How can a nanobody grip a site where methionines, prolines and a tyrosine lie among exposed backbone and charged side chains? This patch of loops and helices on a bacterial multidrug transporter asks a binder to cover greasy groups without stranding polar ones.

Target sequence: MSETAEKIIYVTTNGPESPEKATLPFKLANAGLALDLDVVLALQGPAVYLAMPGMIPHVPDTNTSSLKQMLEVFVESGGRLLVCIPCMEERNLKATDLIEQAVPTSGSALTEEILSAKAILTY

Starting nanobody: QVQLQESGGGLVQAGGSLRLSCAASGSTSGIEAMGWYRQAPGKEREFVAAIDSGGSTDYRDSVKGRFTISRDNAKNTVYLQMNSLKPEDTAVYYCAALSLDDGEYRIYWGQGTQVTVSS

Computed backbone of the complex, before any changes:
Amino acid sequence: MSETAEKIIYVTTNGPESPEKATLPFKLANAGLALDLDVVLALQGPAVYLAMPGMIPHVPDTNTSSLKQMLEVFVESGGRLLVCIPCMEERNLKATDLIEQAVPTSGSALTEEILSAKAILTY
Amino acid sequence: QVQLQESGGGLVQAGGSLRLSCAASGSTSGIEAMGWYRQAPGKEREFVAAIDSGGSTDYRDSVKGRFTISRDNAKNTVYLQMNSLKPEDTAVYYCAALSLDDGEYRIYWGQGTQVTVSS
Repeated sequence: MSETAEKIIYVTTNGPESPEKATLPFKLANAGLALDLDVVLALQGPAVYLAMPGMIPHVPDTNTSSLKQMLEVFVESGGRLLVCIPCMEERNLKATDLIEQAVPTSGSALTEEILSAKAILTY
Repeated sequence: QVQLQESGGGLVQAGGSLRLSCAASGSTSGIEAMGWYRQAPGKEREFVAAIDSGGSTDYRDSVKGRFTISRDNAKNTVYLQMNSLKPEDTAVYYCAALSLDDGEYRIYWGQGTQVTVSS
């Protein structure tokens, strides 16, 4: 029962307005999946927009199109994408506005994920 | 504030065509992309198509080749030409605009227009 891969969590608050900072945790998360880790990306604040399909890649002068590809690889490779519920509510986003793999997550649920993680990095 | 007004929805037979329009008004100078989402009864809202101020487009795979998004920059209006319509295209179609307002991006939504494709 304890054969599951070790867990690492990346918590990010950087949205499309900060493209380098927005992309870095995705690069590290995908590297972690390549090492067979249980990888969690937790999106908070403006980073919740990164889980919204369609419009964000059209932000000019950014790397958001490559970020779309990194997110697709992340979820297709079994990464777990958690999205802050209060942050969504503040931005008038519904769960149905996000990609289907995004899991709206309460603060208590994220705390449980943190308590079982080997490492947590914040961006 | 940006306000979006959709038009052009209606009832059409399978295989037919419709053209949707979305006009943006208000504080439109910050708009960098516009697009269309749709929501069928009992389903989640999904991306359909987008176009940015430079003319670059993106489409949902299931509509690629059948739908064409275009933009009239002088009128702040985007159009969605929908050809070869299928019953599964039945949905409320929402216009969306991505705008840079005072250093922060915001998404604005229209009220939606109904498209019904009968078999």

All structures and binding outcomes here come from computational prediction, not from measurement. Residues are numbered sequentially along each chain, not by an antibody scheme.

At the start, the binder's framework residues Y37, F47 and W109 meet the target loop from M52 to M55, and binder R45 forms a salt bridge with target D97. Each mutant is built on and compared with the running best, initially this design.

## Mutant 1

What do A50->S and D52->E do together in CDR2?

The pair is predicted to be damaging. Binder A50 originally grazes target G54, M55 and H58, while binder D52 hydrogen-bonds to that histidine. The mutant cannot be placed reliably, so contacts do not reveal which substitution is responsible.

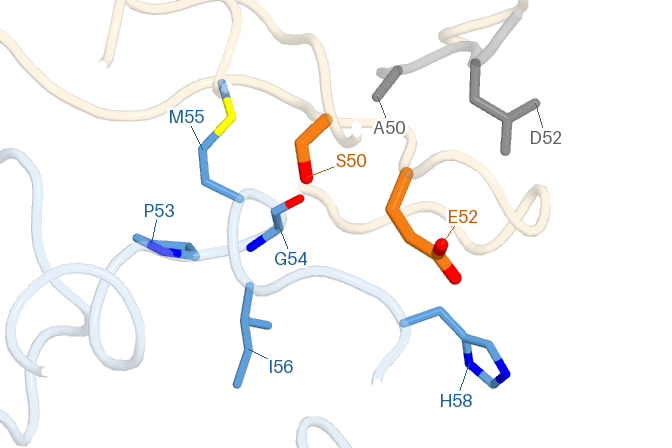
A50->S and D52->E near target G54, M55 and H58, with old side chains gray, new ones orange and target residues blue. The close-ups each come from a single predicted structure, whose polar contacts are dashed; the description keeps to bonds found in a majority of the models.

## Mutant 2

How does the binder fare with E32->M in CDR1 and Y105->F in CDR3?

This combination is predicted to be harmful. Beforehand, binder E32 rests on target P60 and binder Y105 on target V59. A charge and a hydroxyl disappear, but with no dependable pose the cause remains open.

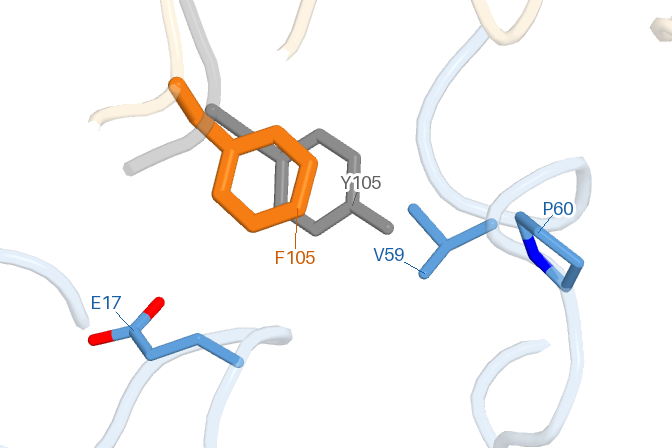
Y105->F, overlaid on the earlier design's pose, near target E17, V59 and P60.

## Mutant 3

Does reversing a CDR1 charge with E32->K matter?

The reversal is predicted to be tolerated, and the running best stays. Lysine gives up target P60 and finds no steady partner. Binder D52 loses its hydrogen bond to target H58, while binder F47 and Y105 gain target P53 and Y49, respectively, so losses and gains may cancel.

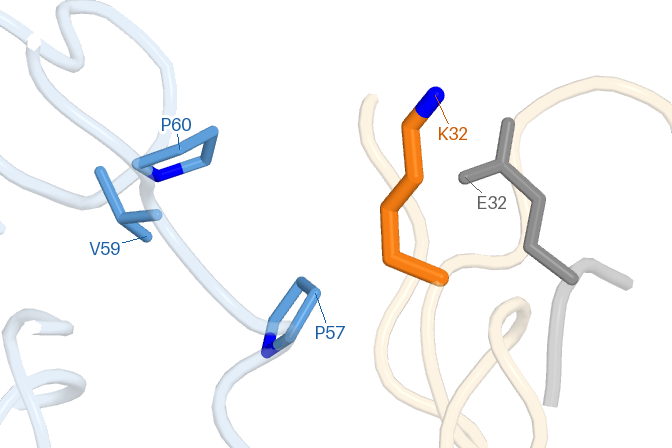
E32->K near target P57, V59 and P60.

## Mutant 4

What follows when Y105->A removes a ring from CDR3?

The substitution is predicted to be advantageous and joins the running best. Tyrosine lies against target V59, whereas alanine meets target P16 and Y49. Binder L98 also reaches P16, while binder E32 and A33 leave target P60 and H58. The small side chain plausibly lets CDR3 settle against a different nonpolar patch.

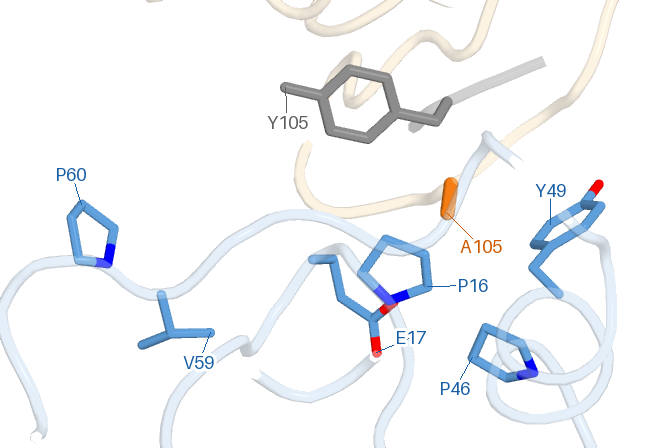
Y105->A with target P16, Y49 and V59.

## Mutant 5

How does CDR3 respond to L98->Y?

Tyrosine is predicted to be damaging here. It keeps leucine's contact with target P16 and adds target Y49 and P57, but binder L100 and A105 lose P16, and binder I107 lets go of target M55. Binder R45 also nears the like-charged target K94. The ring may be displacing its neighbours.

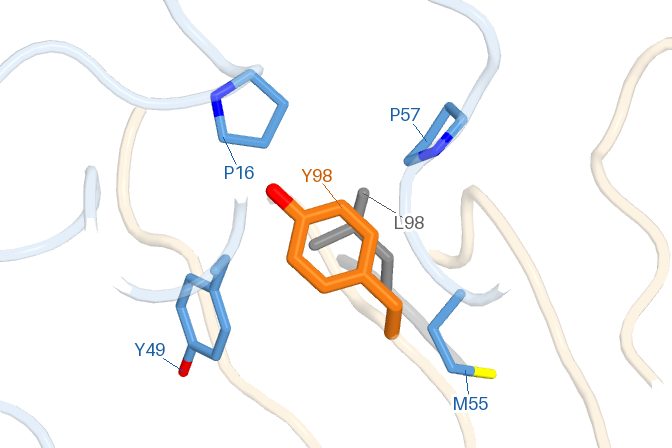
L98->Y among target P16, Y49, M55 and P57.

## Mutant 6

What about I107->F, further along CDR3?

It is predicted to be harmless, and is not carried forward. Phenylalanine covers target Y49, M52 and M55 as isoleucine does, although the backbone hydrogen bond to Y49 goes. This hydrophobic patch seems to accept either shape.

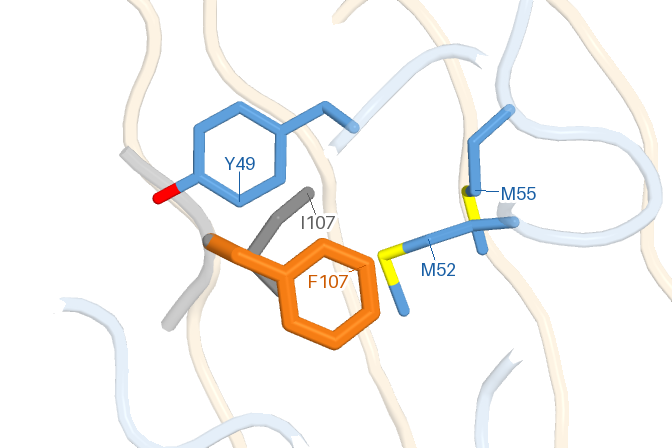
I107->F beside target Y49, M52 and M55.

## Mutant 7

What is the effect of A33->I in CDR1?

Isoleucine is predicted to be helpful, giving a new running best. Where alanine only brushes target M55, it nestles against target M55, I56 and P57. Binder Y37 also gains target M52 and M55, and binder E32 meets target P57. The larger hydrocarbon probably fills a gap along this nonpolar loop.

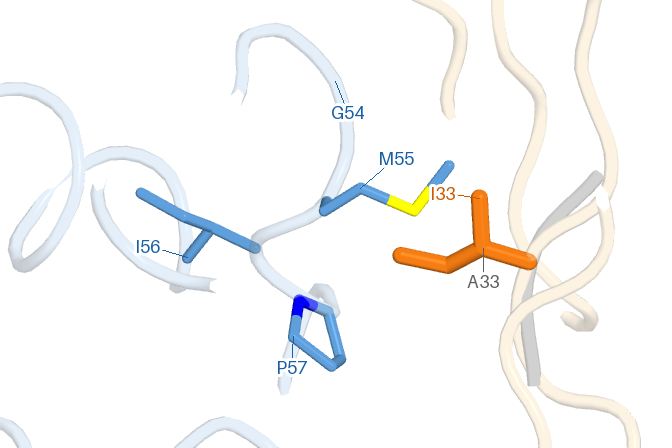
A33->I beside target M55, I56 and P57.

## Mutant 8

How do G30->D and E32->K act together in CDR1?

They are predicted to be advantageous, and both enter the running best. Binder position 30 has no lasting target contact before or after, position 32 loses target P57, and binder L100 leaves target P16. These contacts do not explain the gain. E32->K alone makes little difference in mutant 3, but that background differs, so neither substitution can take the credit.

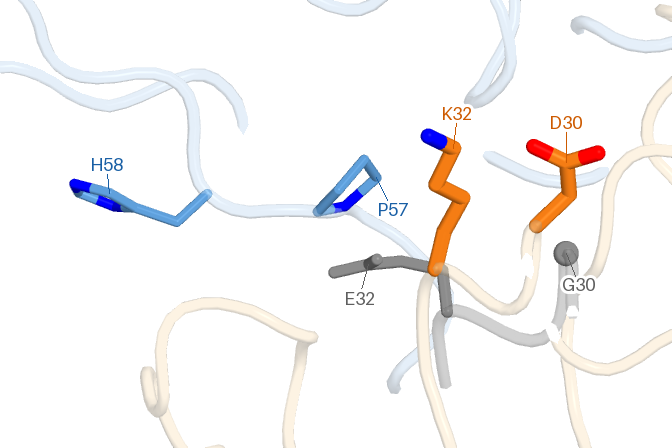
G30->D and E32->K with target P57 and H58.

## Mutant 9

What comes of pairing A105->S with I107->A in CDR3?

Together they are predicted to be harmful. Serine keeps target Y49, adds target P16 and hydrogen-bonds to the side chain and backbone of target E17. Alanine at 107 retains Y49 but abandons target M52 and M55. Uncovering the methionines may outweigh the new hydrogen bonds, though neither substitution is tested alone.

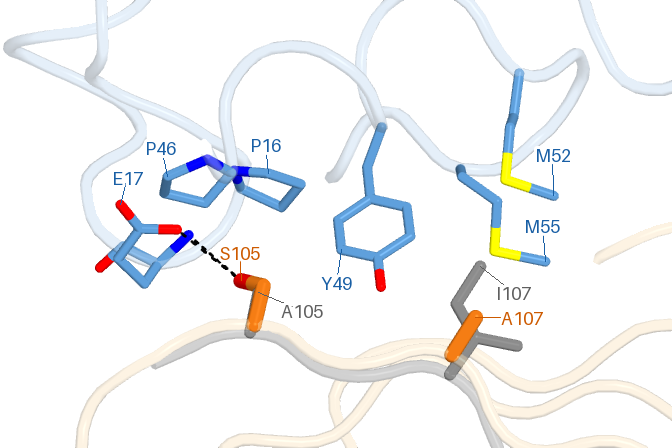
A105->S and I107->A near target E17, Y49, M52 and M55.

## Mutant 10

How does L98->F, a ring without a hydroxyl, fare in CDR3?

It is predicted to be severely damaging. In the running best, leucine touches target P16, Y49 and M55, and phenylalanine drops M55. Hydrogen bonds from binder E44 to target T96 and from binder D52 to the target H58 backbone also vanish. Taken with mutant 5, this suggests that a rigid ring fits poorly here.

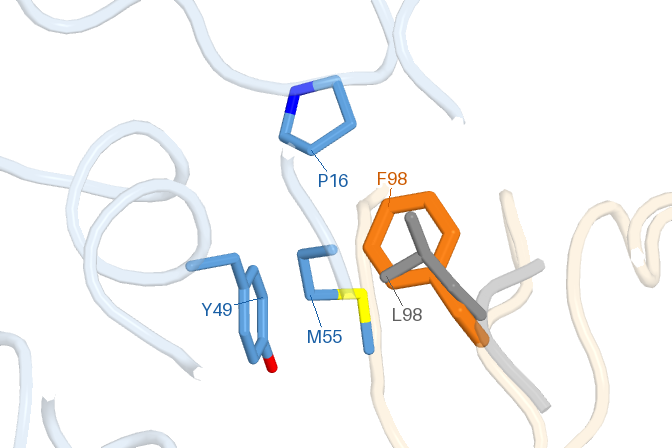
L98->F among target P16, Y49 and M55.

## Mutant 11

What happens when I33->R adds a charge to CDR1?

Arginine is predicted to be harmful. It keeps target M55 and P57 and hydrogen-bonds to the backbone of target G54, but loses target I56. A polar bond apparently does not repay the loss of isoleucine's hydrophobic fit.

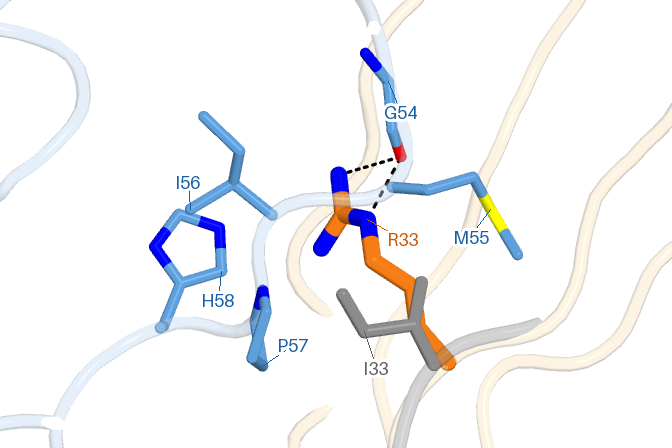
I33->R along target G54, M55, I56 and P57.

## Mutant 12

Does R106->N in CDR3 change anything?

The substitution is predicted to be tolerated, leaving the running best unchanged. Both side chains merely skim target Y49, so the charge here probably contributes little.

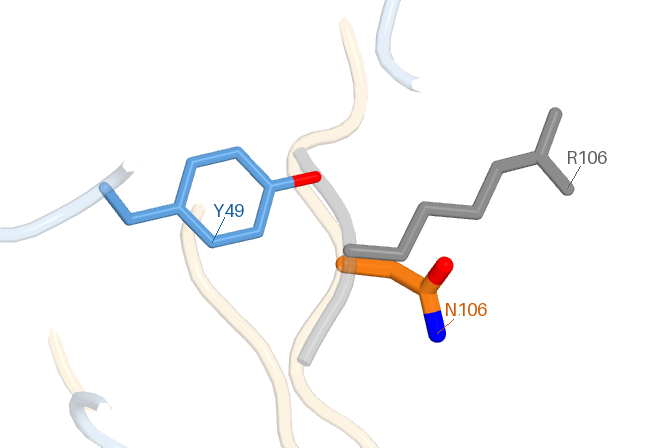
R106->N near target Y49.

## Mutant 13

What does removing a CDR2 hydroxyl with S56->A do?

This is predicted to be harmless, and the running best keeps serine. Either residue leans on target H58, suggesting that the contact does not need the hydroxyl.

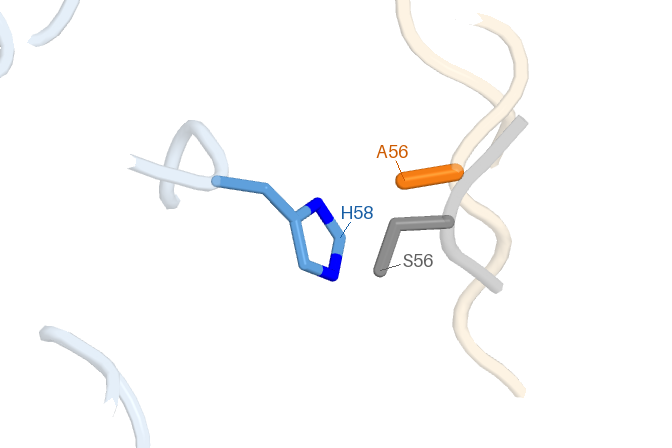
S56->A beside target H58.

## Mutant 14

What results from D58->S in CDR2 with A105->K in CDR3?

The combination is predicted to be highly damaging. Binder D58 previously forms a salt bridge with target K68, and binder A105 sits against target Y49. Losing the charge pair or crowding the tyrosine could each matter, but the mutant has no trustworthy pose to distinguish them.

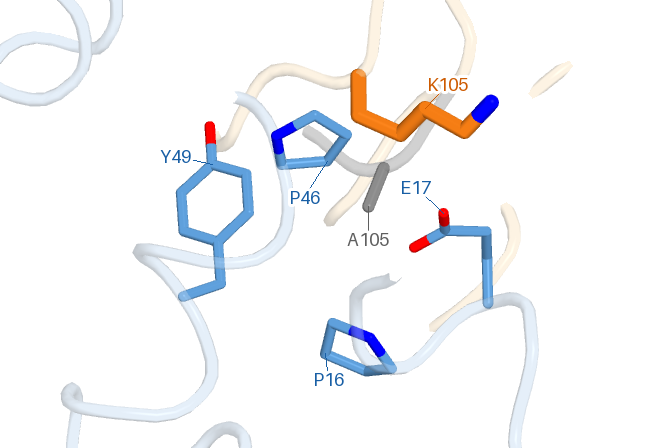
A105->K near target P16, E17 and Y49.

## Mutant 15

How much does G103->S matter in CDR3?

It is predicted to be very harmful. Glycine lightly touches target E17, while serine has no stable partner. Binder L100 regains target P16, and binder E44 loses its hydrogen bond to target T96. These shifts hardly explain so large an effect; perhaps the loop needs a backbone shape that glycine adopts more easily.

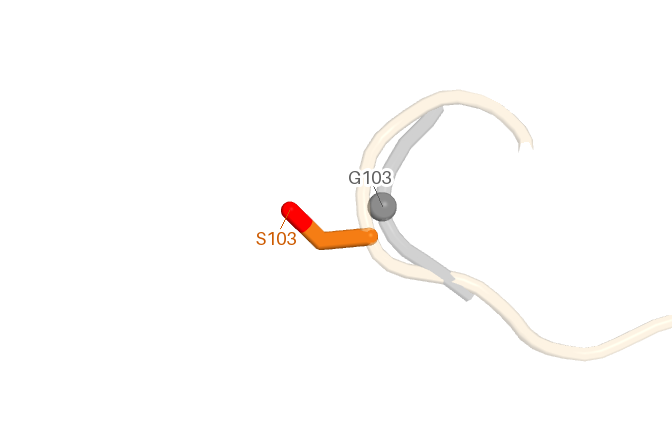
G103->S, with no target residue close enough to be drawn.

## Mutant 16

What if I33->V shortens this CDR1 side chain by one carbon?

Valine is predicted to be strongly damaging. It holds target M55 but no longer reaches target I56 or P57. Binder E44 and D52 lose their hydrogen bonds to the target, and binder L98 leaves M55. Position 33 seems to need reach as well as hydrophobicity.

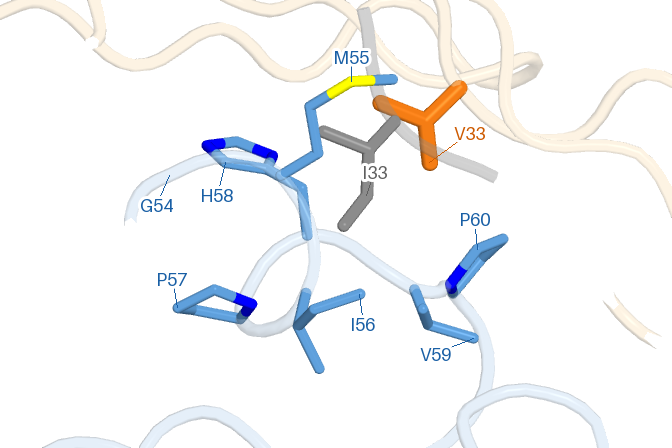
I33->V beside target M55, I56 and P57.

## Mutant 17

How does D58->F play out in CDR2?

This substitution is predicted to be severely harmful. Aspartate's salt bridge with target K68 gives way to a glancing contact with target G54. Binder D52 also loses its bond to the target H58 backbone, and binder L98 loses target M55. The charge pair probably anchors this edge of the interface, which a neutral ring cannot do.

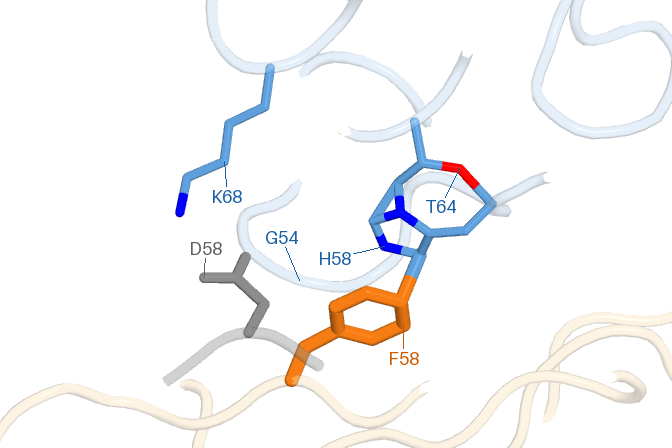
D58->F with target G54, H58 and K68.

## Mutant 18

What do A50->L in CDR2 and G103->R in CDR3 produce?

The pair is predicted to be very damaging. Leucine extends alanine's contact with target G54 to target M55 and H58, while arginine loses glycine's faint touch on target E17. Binder I33 slips from target I56 and P57 onto H58, and binder D52 loses its hydrogen bond. Leucine may crowd the loop, but replacing G103 is already costly in mutant 15, so the blame cannot be divided.

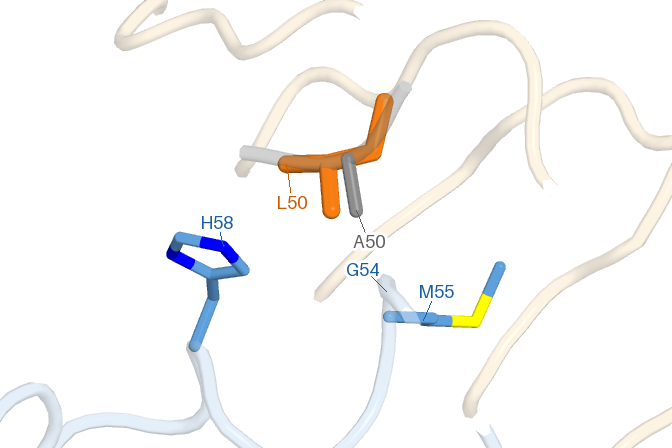
A50->L near target G54, M55 and H58.

## What this target wants

The best design overall is mutant 8, carrying G30->D, E32->K, A33->I and Y105->A. It is predicted to be far better than the start, with moderate confidence in its modelled interface.

Final sequence: QVQLQESGGGLVQAGGSLRLSCAASGSTSDIKIMGWYRQAPGKEREFVAAIDSGGSTDYRDSVKGRFTISRDNAKNTVYLQMNSLKPEDTAVYYCAALSLDDGEARIYWGQGTQVTVSS

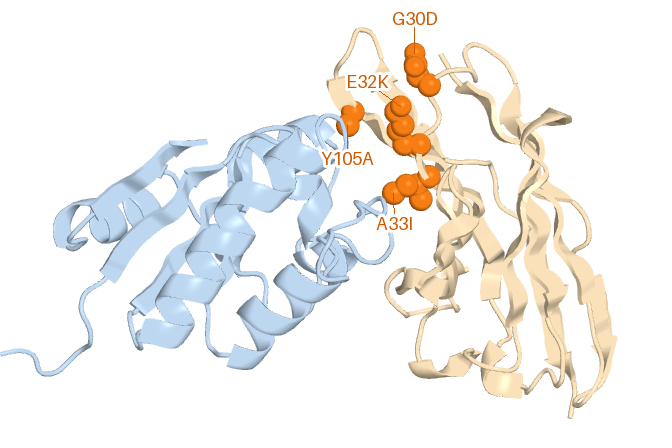
The final complex, with the target pale blue, the binder pale orange and side chains that differ from the start as orange spheres.

The predictions favor closely fitted nonpolar side chains over target P16, Y49 and the loop from M52 to P57. On the binder, that means isoleucine at 33, leucine at 98, a small alanine at 105, and isoleucine or phenylalanine at 107. Framework Y37, F47 and W109 complete this cover, though they are never varied.

Around that core, the predictions favor keeping binder D58 opposite target K68, and glycine at binder position 103. Binder E44, R45 and D52 supply polar links to target T96, D97 and the H58 backbone, respectively, while binder positions 56 and 106 show some latitude.

The computed outcomes argue against aromatic rings at binder position 98, shorter or charged residues at 33, removal of the acid at 58 and replacement of G103. They also suggest avoiding new hydrogen bonds or extra bulk that come at the expense of the existing hydrophobic fit.